# A minibinder against a RelE/ParE family toxin

The target is a type II toxin-antitoxin system RelE/ParE family toxin from Campylobacterales: MYRLEIADYAKSIIAKQNPKNQRLLQSKLDDLEQGNFSGDKALKGRHKGKFRKRAGDFRIIYLKSEEVLLVCVIHIGHRKDIYKD

The starting design is an 87-residue minibinder: MTLARQLINLIAQAFAGPIEKVEEAKKLLRKIEKVADKNGDKKLERYVKEAINALNKADWINGPDPKSTKKILKYFGGVVEELEKLQ

This is the structural model for those sequences.
């Protein structure tokens, strides 16, 4: 089980969503807390060290450390506005 | 509101883009270090010193590599955990 820290800006994005999208985003955050990173992308270039989880039209950007079992969600954004490959 | 919360947000902002947030995070860490020193909290003081060192060693211009990122998370996590014990 990972400790999950979520930046306030990311929390504010969740709070603005309709209930369906809030449940989807929460489900994906629960996956991170459970250590389920399956299907997530390790970002490249200047964003190396960051990871991206898909949540419908949203992307959850996070950092993780297996050594201390910590996930830090640094950003949530719409797929149109989020980091490209 | 809390120091732990402020630090979480500054570190997230530093990784999300603006380099100036790294300096703001270090400034907050130095404030926390002074509090830890006054209270004789050696564990918190050590985590803060290591967090500042990790921030200084990372290449923020080109983006921290994964090893630097994991080290920053390790010591940042330690600082947050110790701060939460004080509340």
């Amino acid at each position: 089980m990972y400790r999950l820290e979520i930046a306030d800006y990311a929390k504010s994005i969740i709070a603005k969503q309709n209930p369906k999208n809030q449940r989807l985003l929460q489900s994906k955050l629960d996956d991170l807390e459970q250590g389920n990173f399956s299907g997530d992308k390790a970002l490249k270039g200047r964003h190396k060290g960051k990871f991206r989880k898909r949540a419908g039209d949203f992307r959850i950007i996070y950092l993780k450390s297996e050594e201390v079992l910590l996930v830090c969600v640094i950003h949530i954004g719409h797929r149109k506005d989020i980091y490209k490959d | 509101m809390t120091l732990a919360r402020q630090l979480i947000n500054l570190i997230a902002q530093a990784f999300a883009g603006p380099i100036e947030k790294v300096e703001e995070a270090k400034k907050l860490l130095r404030k926390i270090e002074k509090v830890a020193d006054k209270n004789g909290d050696k564990k918190l003081e050590r985590y803060v010193k290591e967090a500042i060192n990790a921030l200084n060693k990372a290449d923020w211009i080109n983006g921290p590599d994964p090893k630097s990122t994991k080290k920053i998370l390790k010591y940042f996590g330690g600082v947050v955990e110790e701060l939460e014990k004080l509340q």

The site spans target strands that carry hydrophobic Leu63, Leu70, Cys72 and Ile74 alongside charged Arg3 and Glu5. A target helix supplies Asp8 and Lys11, and loops supply Lys48, Gly49, Lys50 and Glu67. The binder meets this surface with helix 1, helix 4 and the loop preceding helix 4.

All structures and binding effects here are computed, not measured, and may be mistaken. Each step makes one binder mutation in the parent sequence, the best design so far, and only improvements are carried forward.

## Helix 1

Step 1 is Ile8Ala, at a residue resting against target Glu5. Predicted affinity decreases sharply. Alanine still touches Glu5, but the binder shifts, and its Arg5 and Asn9 lose their polar bonds to target Asp8. The bulk of isoleucine probably helps position the helix.

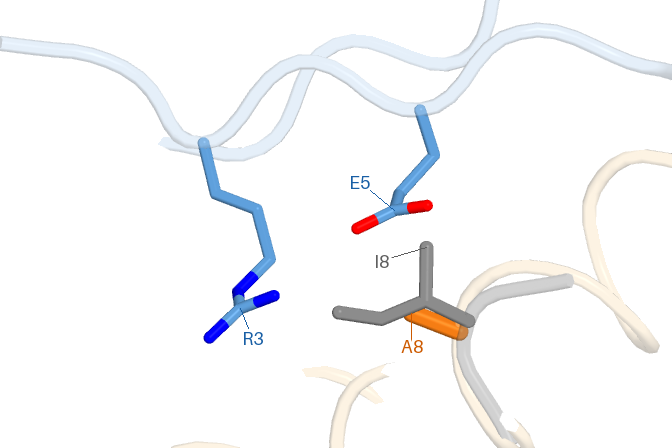
Ile8Ala near target Arg3 and Glu5, with the old binder overlaid on the new pose (old side chain gray, new orange, target residues blue). Dashes in these pictures mark polar contacts in a single prediction; some don't hold up in repeat predictions, and the text doesn't count them.

Step 2, Arg5Tyr, replaces an arginine that forms salt bridges with target Glu5 and Asp8, hydrogen-bonds to the Ile6 backbone and lies near the like-charged Lys11. The modelled interaction gets much weaker. Tyrosine hydrogen-bonds to target Asp8 and Lys11, which apparently cannot make up for the lost bonds.

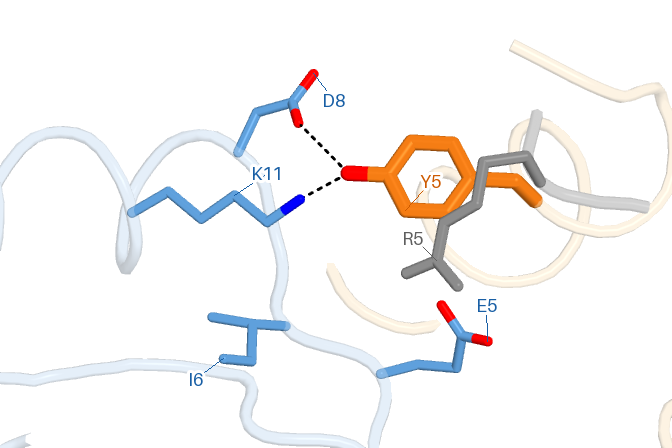
Arg5Tyr with target Glu5, Ile6, Asp8 and Lys11, the old binder overlaid on the new pose.

In step 3, Asn9Ile removes an amide that hydrogen-bonds to the backbone and side chain of target Asp8. The mutation is predicted to be strongly deleterious. The variant cannot be placed reliably, so its contacts are unknown, but isoleucine's side chain cannot form hydrogen bonds, a plausible cause.

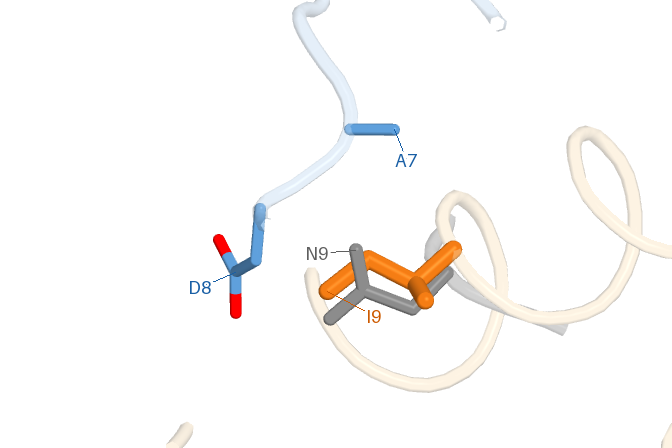
Asn9Ile overlaid on the parent's pose, beside target Ala7 and Asp8.

## The two helices against the strands

Step 4, Thr69Glu, alters a helix 4 residue lying against target Leu63. Predicted affinity decreases greatly. Glutamate keeps that contact and pairs with target Lys50, but the binder moves and helix 1 loses bonds to target Asp8. The longer side chain may not fit the original arrangement.

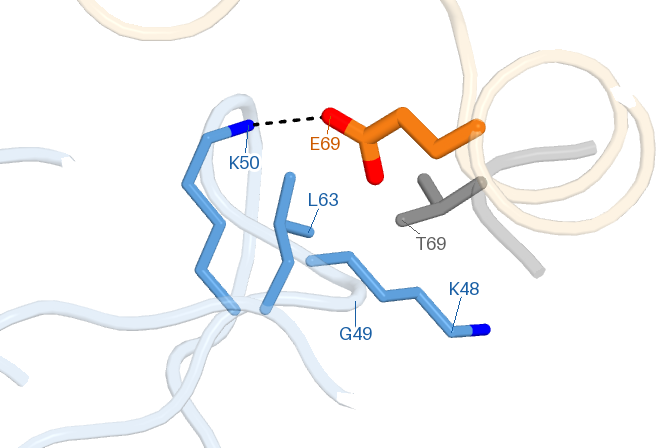
Thr69Glu with target Lys48, Gly49, Lys50 and Leu63.

Binder Leu73 sits on target Leu63, Lys64, Ser65 and Leu70. With Leu73Phe, step 5, the modelled interaction gets far weaker. The ring additionally reaches target Val71 and Cys72, but binder Pro66, Thr69 and Lys70 lose contacts with target Gly49, Leu63 and Glu66, respectively. This suggests crowding.

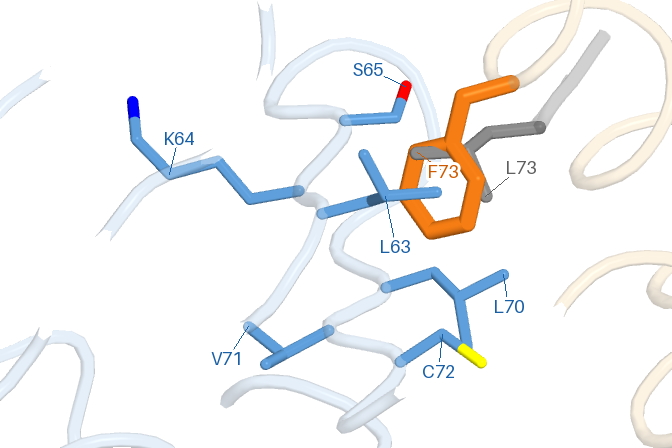
Leu73Phe among target Leu63, Lys64, Ser65, Leu70, Val71 and Cys72.

Step 6, Arg5Trp, replaces the arginine bonded to target Glu5, Ile6 and Asp8. A large decrease in predicted affinity follows. Tryptophan merely leans on Glu5, the pose shifts, and binder Ala12 leaves target Ile74. The bulky ring seems unable to reproduce arginine's polar bonds.

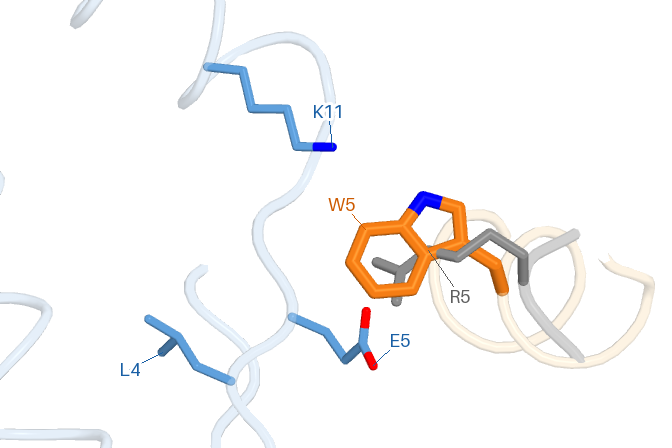
Arg5Trp near target Leu4, Glu5 and Lys11, the old binder overlaid on the new pose.

## The loop and the polar edges

Step 7, Ile61Val, trims a loop residue with no persistent target contact. The mutation is predicted to be neutral. Valine likewise makes no lasting contact, which probably explains why the missing methyl group matters little. Ile61 stays.

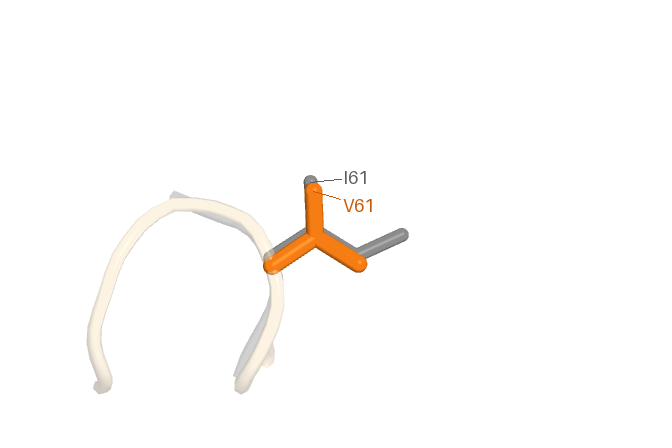
Ile61Val, with no target residue near enough to draw.

In step 8, Glu81Asp shortens a helix 4 side chain that only grazes target Arg3. Predicted affinity is essentially unchanged. Aspartate forms a salt bridge with Arg3, perhaps worth little because water competes for both charges. Glu81 is retained.

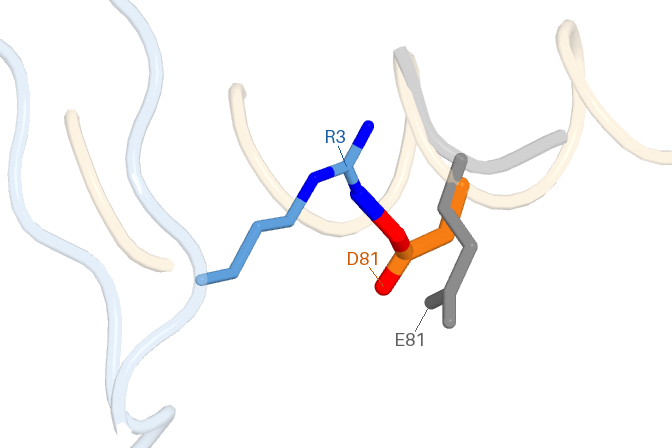
Glu81Asp beside target Arg3.

Step 9, Arg5Gln, again changes the partner of target Glu5, Ile6 and Asp8. The modelled interaction stays about as strong. Glutamine forms no salt bridges but hydrogen-bonds to Asp8 and the Ile6 backbone. Both aromatic variants lack that backbone bond, so hydrogen-bond geometry may matter more than charge. The parent sequence keeps Arg5.

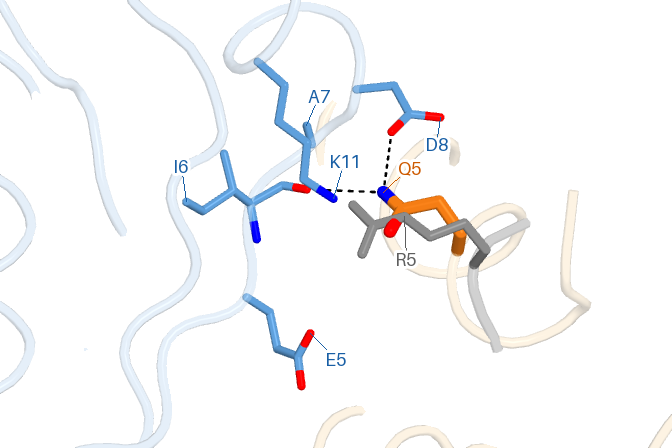
Arg5Gln with target Glu5, Ile6, Ala7, Asp8 and Lys11.

Binder Gly63 hydrogen-bonds through its backbone to target Lys48. Step 10, Gly63Asp, is predicted to be highly deleterious. Aspartate trades that bond for a salt bridge with target Lys50, while helix 4 loses contacts with target Glu66 and Leu70. The loop may need glycine's conformational freedom.

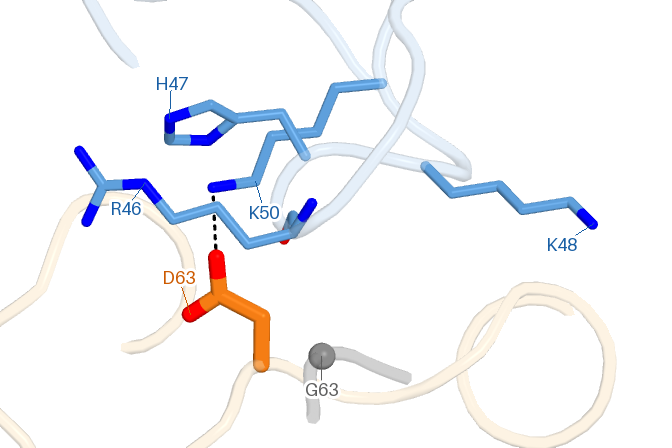
Gly63Asp near target Arg46, His47, Lys48 and Lys50.

## Helix 4 around target Leu63

Step 11, Thr69Tyr, puts a ring where threonine meets target Leu63. Predicted affinity decreases steeply. Tyrosine touches target Lys50 and Leu63, but the binder is displaced and loses bonds to target Asp8, as with glutamate. Both results suggest limited room here.

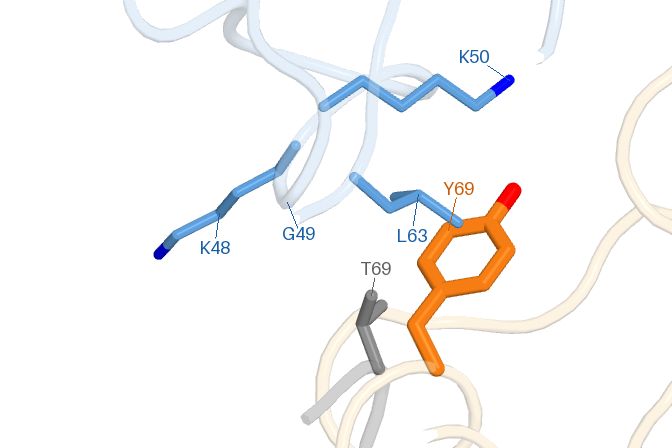
Thr69Tyr with target Lys48, Gly49, Lys50 and Leu63.

Step 12, Leu73Val, shortens the side chain lying on target Leu63, Lys64, Ser65 and Leu70. The modelled interaction gets stronger. Valine keeps the same partners, and binder Phe76 leaves target Leu70, so the contacts do not explain the gain. Given the phenylalanine result, a smaller residue may seat the helix more comfortably. Val73 enters the parent sequence.

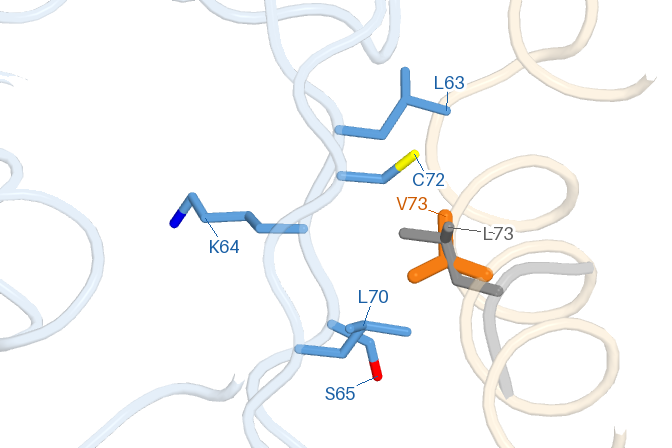
Leu73Val among target Leu63, Lys64, Ser65, Leu70 and Cys72.

## Helix 1 and the loop

Step 13 repeats Arg5Tyr in the new parent sequence, where arginine still bonds to target Glu5, Ile6 and Asp8. Predicted affinity again decreases sharply. Tyrosine engages only Asp8, and binder Asn9 loses a hydrogen bond to that residue. The ring probably disturbs this polar network.

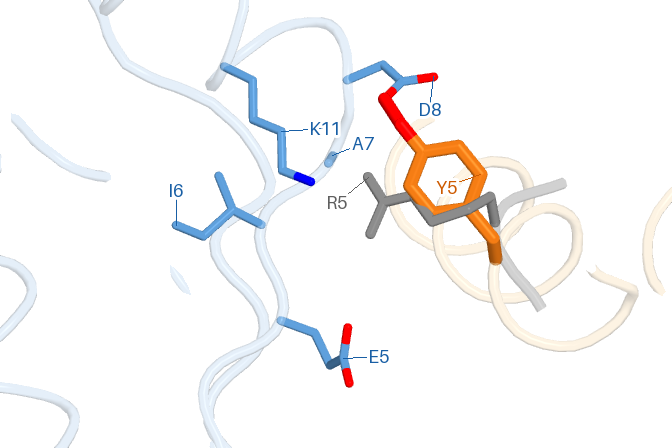
Arg5Tyr with target Glu5, Ile6, Ala7, Asp8 and Lys11.

In step 14, Ala12Ile enlarges a residue touching target Ile74. The mutation is predicted to be severely deleterious. Isoleucine also reaches target Ala7 and Cys72, but binder Arg5 loses bonds to target Ile6 and Asp8, and binder Asn9 releases the Asp8 backbone. The added bulk may pry helix 1 away.

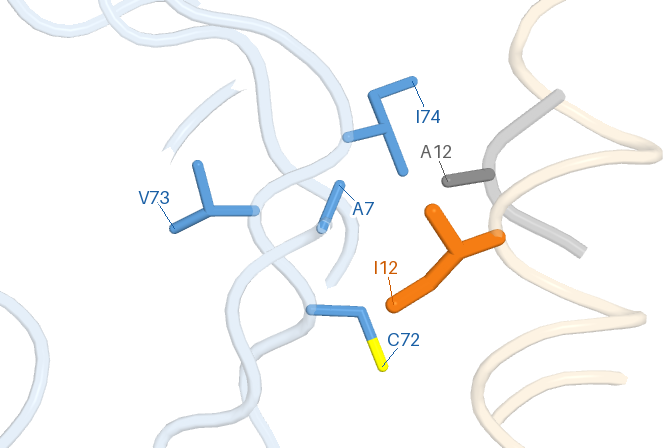
Ala12Ile near target Ala7, Cys72, Val73 and Ile74.

Step 15, Pro64Gln, changes a loop residue that just brushes target Lys48. The modelled interaction gets much weaker. Glutamine skims target Lys48 and Gly49, while binder Asn62 and Gly63 lose their backbone hydrogen bonds to Lys48. Proline's rigidity likely holds its neighbours in position.

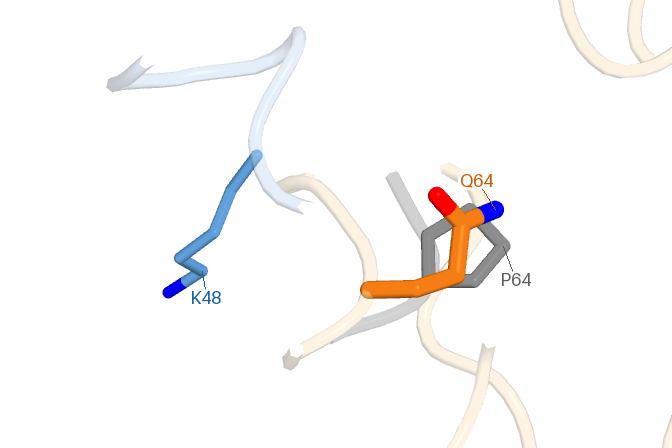
Pro64Gln beside target Lys48.

Step 16, Arg5Lys, swaps the arginine bonded to target Glu5, Ile6 and Asp8 for another cation. The decrease in predicted affinity is large. Lysine pairs with Asp8 and remains near target Lys11, but misses Glu5 and the Ile6 backbone. Charge alone appears insufficient.

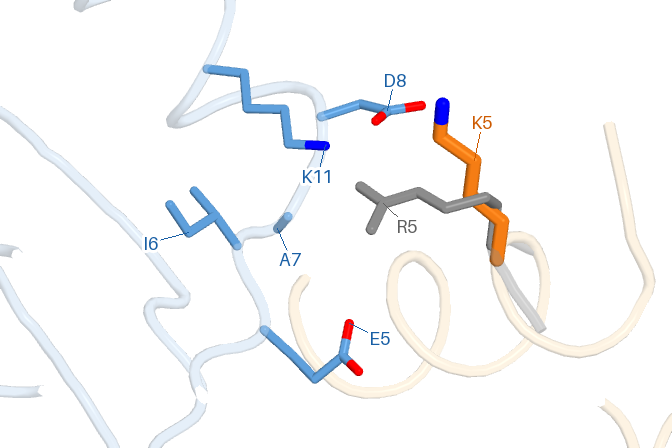
Arg5Lys with target Glu5, Ile6, Ala7, Asp8 and Lys11.

## The margins of the helices

Binder Val80 makes only glancing contact with target Arg3 and Glu5. Step 17, Val80Glu, is predicted to be deleterious. Glutamate forms a salt bridge with Arg3 but also lies against Glu5, and binder Arg5 loses its bond to target Ile6. Repulsion between the acids may outweigh the new pairing.

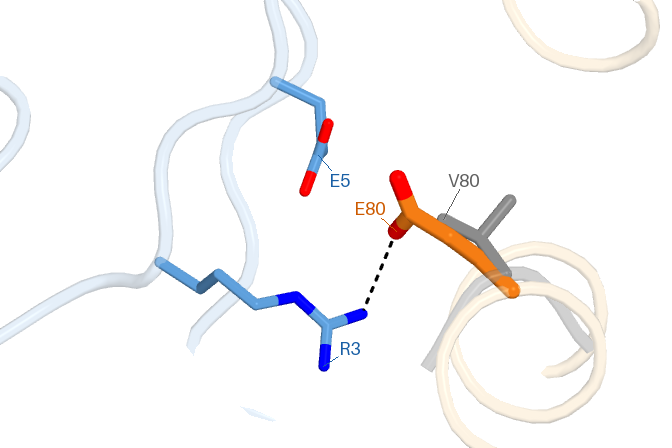
Val80Glu near target Arg3 and Glu5.

Step 18, Ala16Leu, extends a helix 1 residue that has no consistent target contact. Predicted affinity increases. Leucine reaches target Ile74 and His75, probably burying more nonpolar surface without crowding the helix. Leu16 is carried forward.

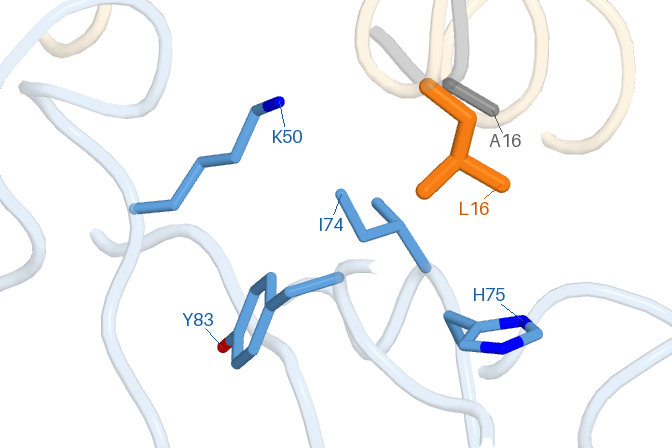
Ala16Leu with target Lys50, Ile74, His75 and Tyr83.

## The complete interface

The best design combines Leu73Val and Ala16Leu, and its predicted binding is far better than that of the start: MTLARQLINLIAQAFLGPIEKVEEAKKLLRKIEKVADKNGDKKLERYVKEAINALNKADWINGPDPKSTKKIVKYFGGVVEELEKLQ

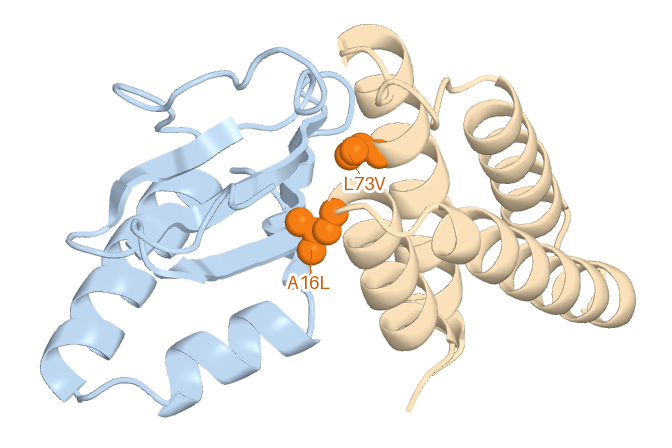
The final complex, with the target pale blue, the binder pale orange, and binder Val73 and Leu16 as orange spheres.

## What this target wants from a binder

Around target Asp8, the predictions favor well-placed hydrogen bonds from binder Asn9 and from arginine or glutamine at position 5, where lysine, tyrosine and tryptophan fare poorly. A bond to the target Ile6 backbone distinguishes the tolerated residues at position 5, although it is not evident in the final model and may not be the whole explanation.

Over the strands, the predictions favor matching side-chain size to the available room. On the binder, that means the bulk of Ile8, compact Ala12, Thr69 and Val73, and the longer Leu16 reaching target Ile74 and His75. They also favor keeping Gly63 and Pro64, which seem to shape the loop against target Lys48. Binder Phe15, Pro66 and Lys74 contribute contacts too, but remain untested.

The predictions argue against enlarging binder positions 12, 69 and 73, or placing an acid at position 80 beside target Glu5. None of the acids introduced here improves predicted affinity despite forming a salt bridge, so a new contact should be weighed against the ones it displaces.